Substitutions in a minibinder against a Planomonospora anti-anti-sigma factor

The target was an anti-anti-sigma regulatory factor from Planomonospora.

Target sequence: MVDQLLYADPQLRIVCQTSVGPSTVRLIGEIDARNTAEVTRTLAHAARIDDSYVIDGSALTFIDVAGTRALITAVGADRRRLRAPSRPLRHILDIAYPLPTGTVTPPAA

Starting minibinder: MSYEEKIKAFAKGYEELIEILKRKGHAYELSVIDGTQRLEIEDDGVSIVVEVNGYEAALYFKNDNAEVRANTIDDLLEILEAIMKYYAQ

This is the structural model for those sequences.
Amino acid sequence: MVDQLLYADPQLRIVCQTSVGPSTVRLIGEIDARNTAEVTRTLAHAARIDDSYVIDGSALTFIDVAGTRALITAVGADRRRLRAPSRPLRHILDIAYPLPTGTVTPPAA
Amino acid sequence: MSYEEKIKAFAKGYEELIEILKRKGHAYELSVIDGTQRLEIEDDGVSIVVEVNGYEAALYFKNDNAEVRANTIDDLLEILEAIMKYYAQ
Repeated sequence: MVDQLLYADPQLRIVCQTSVGPSTVRLIGEIDARNTAEVTRTLAHAARIDDSYVIDGSALTFIDVAGTRALITAVGADRRRLRAPSRPLRHILDIAYPLPTGTVTPPAA
Repeated sequence: MSYEEKIKAFAKGYEELIEILKRKGHAYELSVIDGTQRLEIEDDGVSIVVEVNGYEAALYFKNDNAEVRANTIDDLLEILEAIMKYYAQ
């Protein structure tokens, strides 16, 4: 397991945690207009290392609309790659990027 | 886009938002506090305050104290439309 700091500023750290299976890109702190361009660039760079990486959003304390769009763009069609969203991220995701709500329905006999 | 163009686009988009609220009959209040334009919206389970400080908007959800920030007018209009749709169910 290798931990690598991909980006840092006074309000945000992005860490790549390599392990068995896909790498985890962990977002720690705040994403807003001051660093959204750097987040976008960092996530694109991470894709060249491991294009199947998972984003861990559990340590995000704040994110704006543009930042959320950057994360959605990075994970594309596979929303499972955006894992454990913290409350501020989950709030925007629920409103603007709802996941299809699956209903477990038993098959007809 | 220059800083001045961004401020102008935001002011124009904010005026359009207010006209949409008037035409649809949504309950809202306008004020200016310390140079910040403030728009309070009460509608169909939504209670939010929108504050615009030149070129950025903050939306505060009074019911759960959540904050959403939009750094372009397009983001503001998009998220407001999504909010209204989400809570209108």

All structures and binding effects here are model predictions, and experiments might tell a different story.

The first mutant, D64R/R69Y/N71I/D75Q, was predicted to bind far worse than the starting design. Originally, binder R69 made a backbone hydrogen bond with target V65, and binder D75 formed a salt bridge with the target's own R69. A neutral glutamine cannot keep that charge pair, but the mutant had no reliable placement on the target, so the cause stayed uncertain.

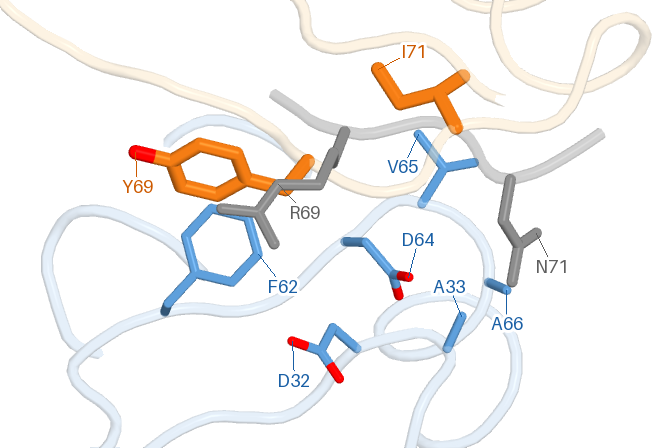
R69Y and N71I, overlaid on the earlier pose near target A33, F62, D64 and V65, with old side chains gray, new ones orange and target residues blue. The close-ups each come from a single predicted structure, whose polar contacts are dashed; the description keeps to bonds found in a majority of the models.

N63D alone also gave a much poorer predicted binder than the start. Binder N63 sat in a loop with no consistent target contact, yet with aspartate there, no dependable complex emerged. The contacts did not explain this.

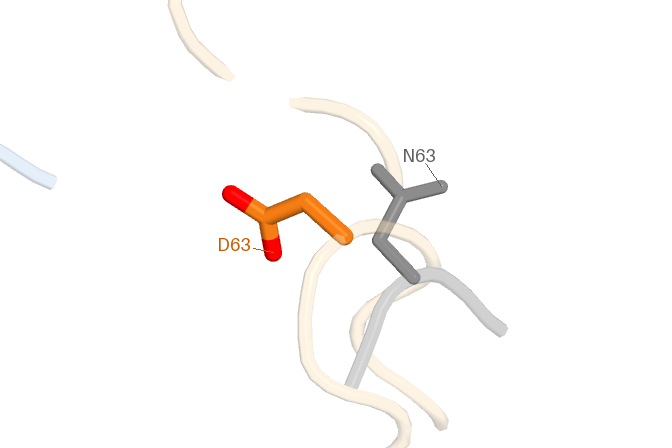
N63D on the binder, with no target residue near enough to draw.

With R69Q/A70R/N71Y/Y87F, predicted binding was reduced relative to the start. The binder sat differently: residue 69 left target F62 for I63 and I92, residue 71 left target A33 for V65 and I92, and the backbone hydrogen bond to target V65 passed from binder residue 69 to 70. Binder residue 87 stayed out of the interface. The new hydrophobic contacts apparently did not make up for the rearrangement.

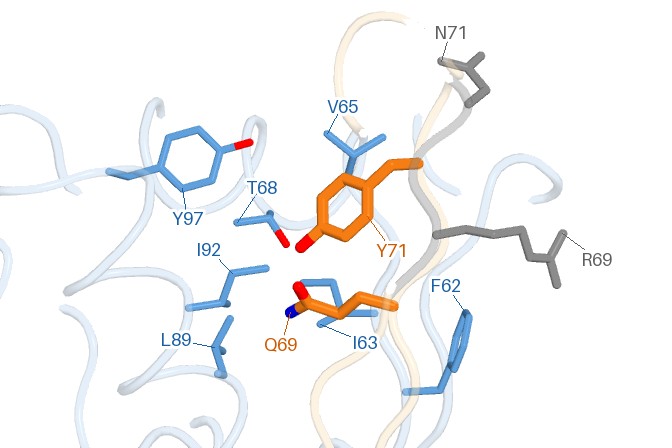
R69Q and N71Y near target F62, I63, V65 and I92, with the old binder overlaid on the new pose.

A70G was predicted to bind far better than the start and became the working design. This loop residue only grazed target V65, before and after, but the binder shifted. Its V46 came against target R87, P88 and H91, while binder A66, I79 and I83 lost contact with target H91, V65 and I95, respectively. Removing a methyl group and freeing the backbone may have let this particular sequence settle into the new position.

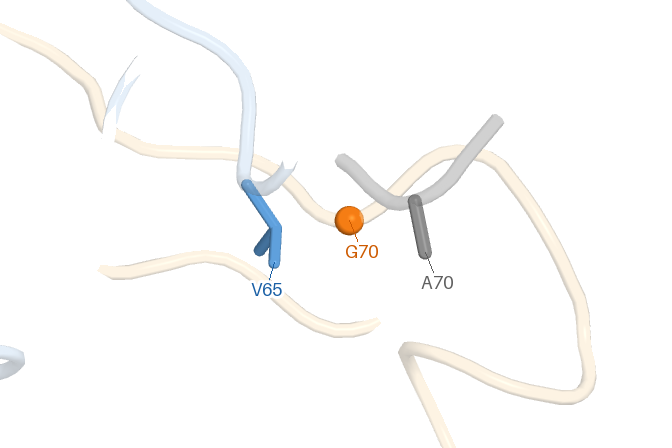
A70G beside target V65.

N63D/G70A/N71E/I83L improved predicted binding over the glycine mutant and replaced it as the working design. In the binder's second helix, L83 rested against target I95, which isoleucine had hardly reached. Binder E71 stayed against target D64 but lost the asparagine's hydrogen bond, and residue 63 stayed against target P88. Elsewhere, binder E78 gained a hydrogen bond to target Y97, and I79 regained target V65.

Closer hydrophobic packing was a plausible contributor, though this mutant could not separate the four substitutions. It did show that context mattered: glycine 70 was now dispensable, and D63, so costly in the starting design, was tolerated.

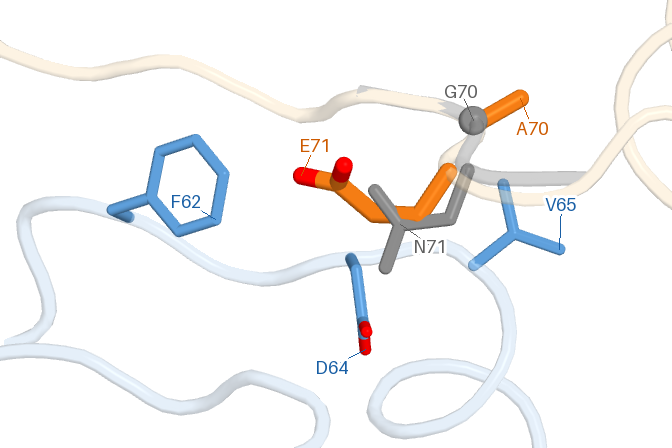
N71E and G70A near target F62, D64 and V65.

D75W left predicted binding about the same, and the working design kept aspartate. That helix residue had touched target V65 and paired with target R69. Tryptophan spread across target V65, A66 and R69, and binder I79 reached target Y97, but the salt bridges from binder positions 75 and 78 both disappeared. Added packing may have roughly repaid the lost charge pairing.

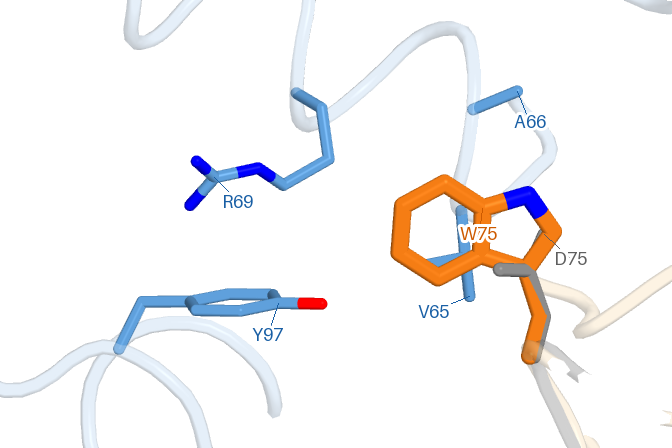
D75W with target V65, A66, R69 and Y97.

G45Y/I48T/R69Y/Y86D scored far below the working design in predicted binding, and its position on the target was unresolved. Binder I48 had lain against target H91, and Y86 against target I95. A smaller, polar threonine and a charged aspartate would probably cover those surfaces poorly, although either new tyrosine could also have been responsible.

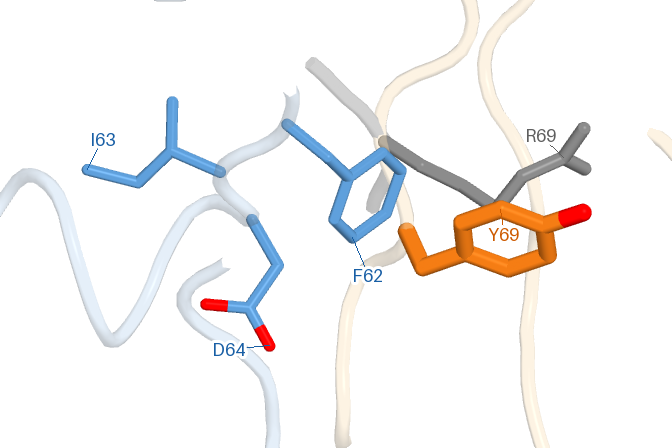
Binder R69Y near target F62, I63 and D64.

Predicted binding fell sharply with D63E/A66K/E71R/L83A.

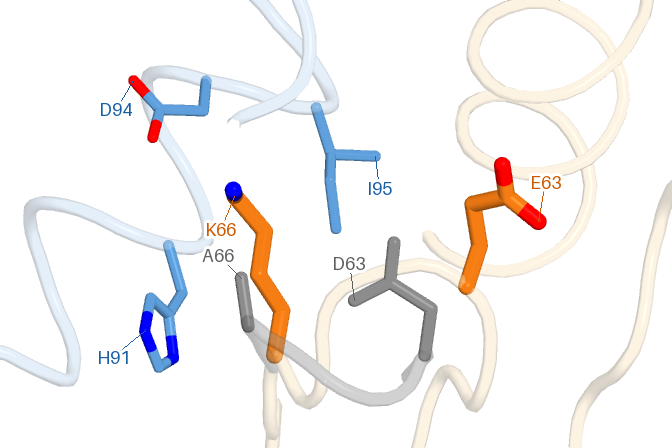
A66K and D63E near target H91, D94 and I95, with the old binder overlaid on the new pose.

E67H was predicted to bind much worse than the working design. Histidine preserved this strand position's backbone hydrogen bonds to target T61 and I63, along with its contact with target F62, so the local contacts offered little explanation. One possible cost lay further along, where binder E71 now brought its negative charge close to that of target D64.

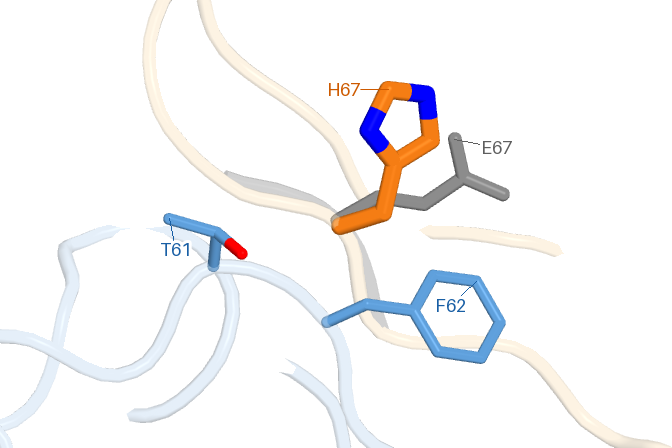
E67H beside target T61 and F62.

For V46N/K62V/E67V/A70L, predicted binding was greatly reduced. Locally, binder N46 added a hydrogen bond to target H91, L70 met target V65, V67 kept the backbone pairing, and V62 still only brushed target P88. However, binder I79 lost target V65 and I92, and E78 lost its hydrogen bond to target Y97. Binder D44 and E71 also approached target D94 and D64, respectively. Lost helix contacts and repulsion between acids may have outweighed the local gains.

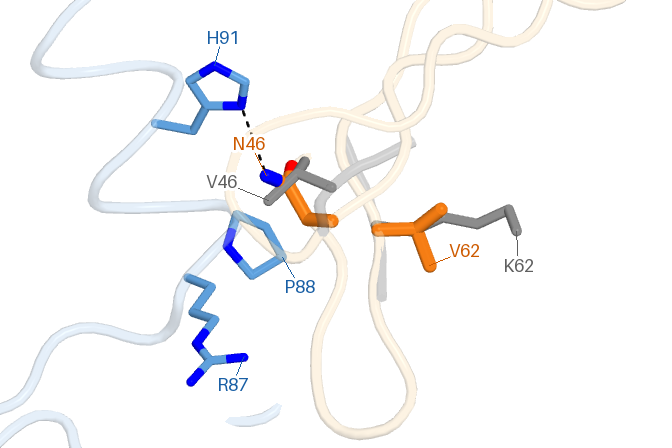
V46N and K62V near target R87, P88 and H91.

V68A made essentially no difference to predicted binding and was not kept. The binder's valine had nestled among target I63, P88, L89 and I92, whereas alanine reached only P88 and I92. A small nonpolar side chain seemed sufficient here, perhaps because the flanking residues held the strand through backbone hydrogen bonds.

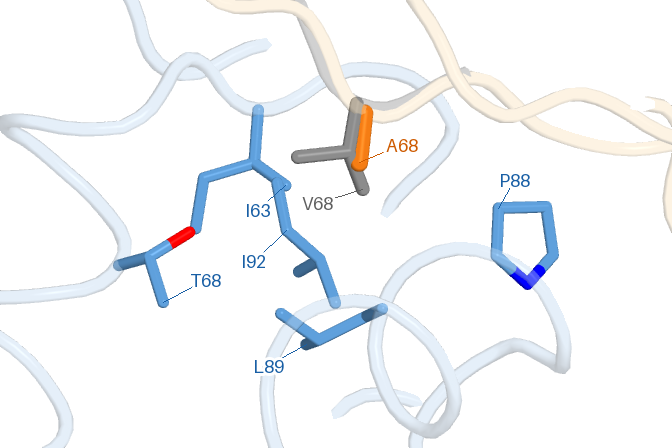
V68A among target I63, P88, L89 and I92.

V46I/A70F/E71Y/Y86R was a far poorer predicted binder than the working design, with no trustworthy bound arrangement. It enlarged the binder residue facing target R87, P88 and H91, put two aromatic rings in the loop near target D64 and V65, and introduced a charge where tyrosine had covered target I95. Crowding or a polarity mismatch was plausible, but neither could be singled out.

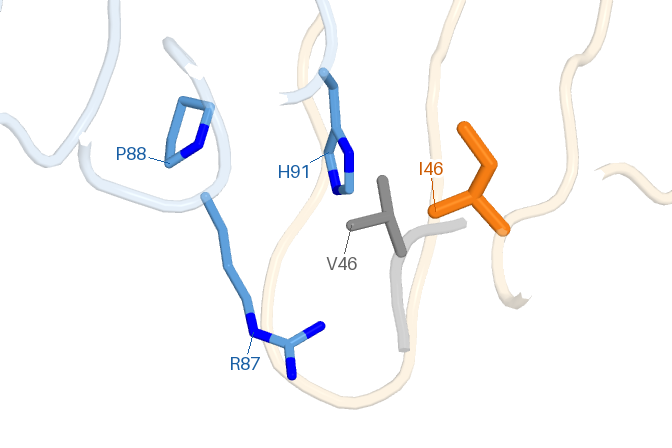
V46I facing target R87, P88 and H91.

L83I, a return to the starting residue, was predicted to bind far worse. Isoleucine made no lasting contact where leucine had met target I95. Binder A82 also lost target A96, E78 lost its hydrogen bond to target Y97, and E71 left target D64, although A70 gained contact with target V65. This single substitution isolated the value of leucine in the working design. The two side chains are the same size, but leucine branches farther from the backbone, which probably suited both the helix and the reach to I95.

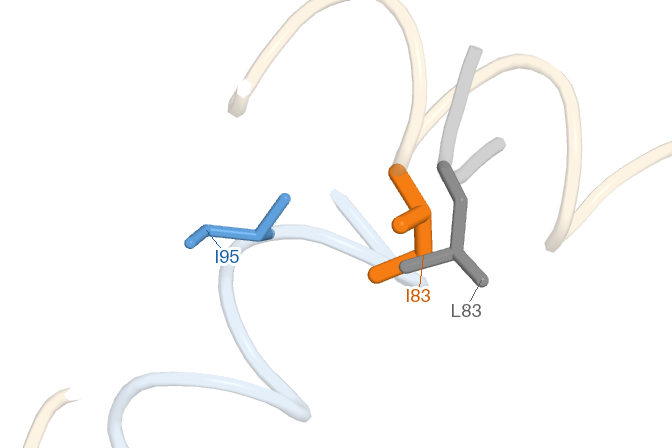
L83I opposite target I95.

With E42D/V68F/A70F/E71G, predicted binding dropped far below that of the working design, and no convincing complex formed in the model. Binder E42 had been outside the interface, while V68 already sat among several nonpolar target residues. Phenylalanine may have been too large for a site where alanine sufficed, though the loop substitutions near target D64 and V65 clouded that reading.

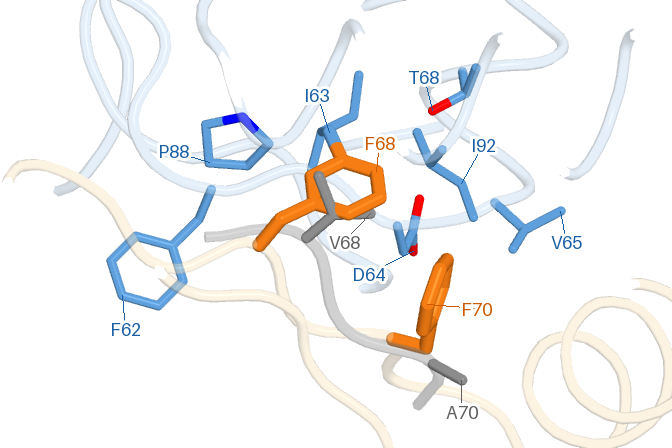
V68F and A70F near target I63, V65, P88 and I92.

F61I/E67F/R69Y/D75M was likewise predicted to bind much worse and could not be placed with any certainty. Binder F61 had spanned target P88, H91, I92 and I95, a surface that isoleucine would probably cover less fully. The mutant also replaced both strand side chains lying against target F62 and removed an acid paired with target R69, leaving several possible causes.

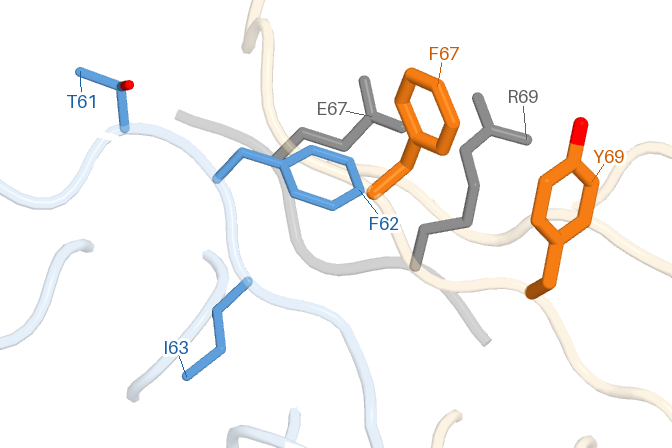
R69Y and E67F, overlaid on the earlier pose beside target T61, F62 and I63.

G45H scored about level with the working design in predicted binding, so glycine stayed. Histidine leaned on target R87, which this loop position had previously only skimmed, but the extra contact brought no evident benefit.

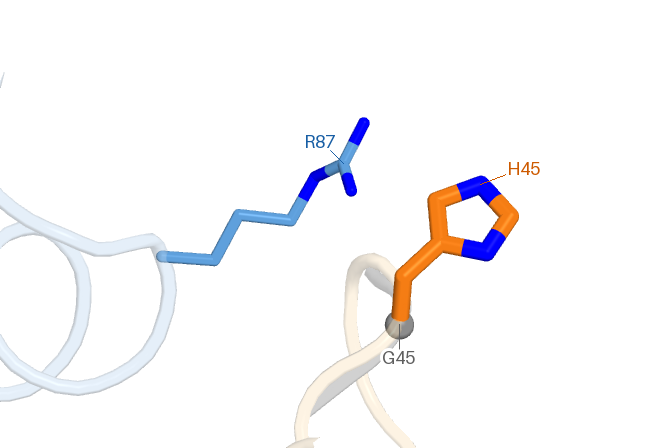
G45H beside target R87.

V46F/A66S/R69M/L83E gave a much poorer predicted binder, whose bound position was unclear. Glutamate put a charge where binder L83 had met the nonpolar target I95, a likely cost given the result with L83I. The other substitutions may have contributed, since binder V46 and A66 had both touched target P88, and binder R69 had lain along target F62.

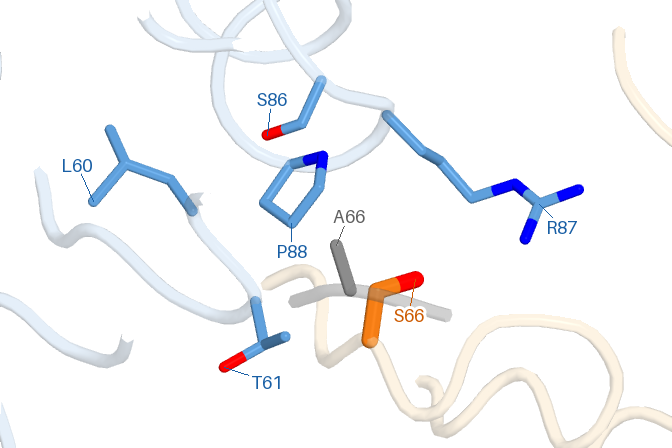
A66S near target L60, T61, S86, R87 and P88.

After G45D, predicted binding was practically unchanged, and the working design was retained. Aspartate, like glycine, made only glancing contact with target R87. Placing an opposite charge nearby was not enough to create a salt bridge.

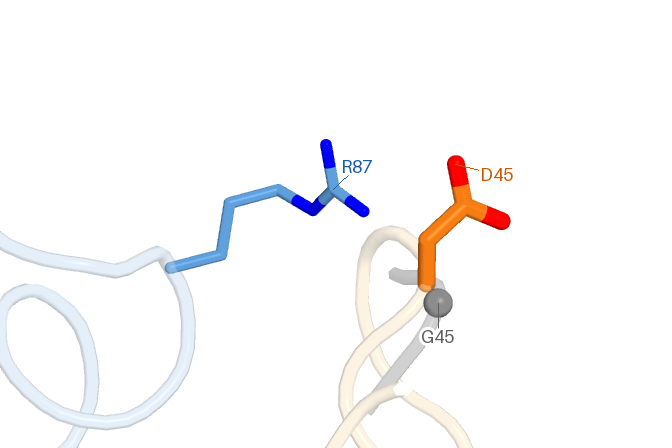
G45D beside target R87.

The best design overall came from the N63D/G70A/N71E/I83L mutant. Because it restored A70, it differed from the start only by N63D/N71E/I83L. It was predicted to bind far better than the start, with a confidently modelled interface.

Final sequence: MSYEEKIKAFAKGYEELIEILKRKGHAYELSVIDGTQRLEIEDDGVSIVVEVNGYEAALYFKDDNAEVRAETIDDLLEILEALMKYYAQ

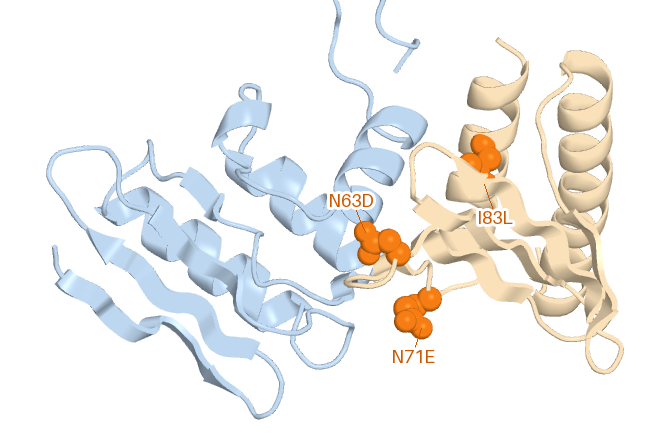
The whole final complex, with the target pale blue, the binder pale orange and side chains that differ from the start as orange spheres.

Against this target, the predictions favored a binder strand paired with the target's backbone, with nonpolar side chains packed alongside. Binder E67 and R69 supplied the backbone hydrogen bonds to target T61, I63 and V65, and both lay against target F62. Their side chains were best left alone: E67H was costly despite intact pairing, and every mutant replacing binder R69 fared worse, though always with other substitutions present. Between them, position 68 accepted a small nonpolar residue, valine or alanine.

The target helix running from R87 to A96 was covered mainly by hydrophobic binder residues: V46, I48 and aromatic F61 from the strands, and I79, A82, L83 and Y86 from the second helix. Leucine at 83 had the clearest individual support. Around this patch, binder D43 hydrogen-bonded to target H91, D75 and E78 paired with target R69, and E78 also hydrogen-bonded to target Y97. Binder position 75 could trade its charge for tryptophan's packing, and position 45 took glycine, histidine or aspartate about equally well.

The predictions disfavored isoleucine at binder position 83 in the final design. More tentatively, they argued against bulky residues at 70, charges at 83 or 86 facing target I95, and binder acids pressed close to target D64 or D94. They favored preserving the strand pairing and helix packing together over adding a hydrogen bond or salt bridge at their expense.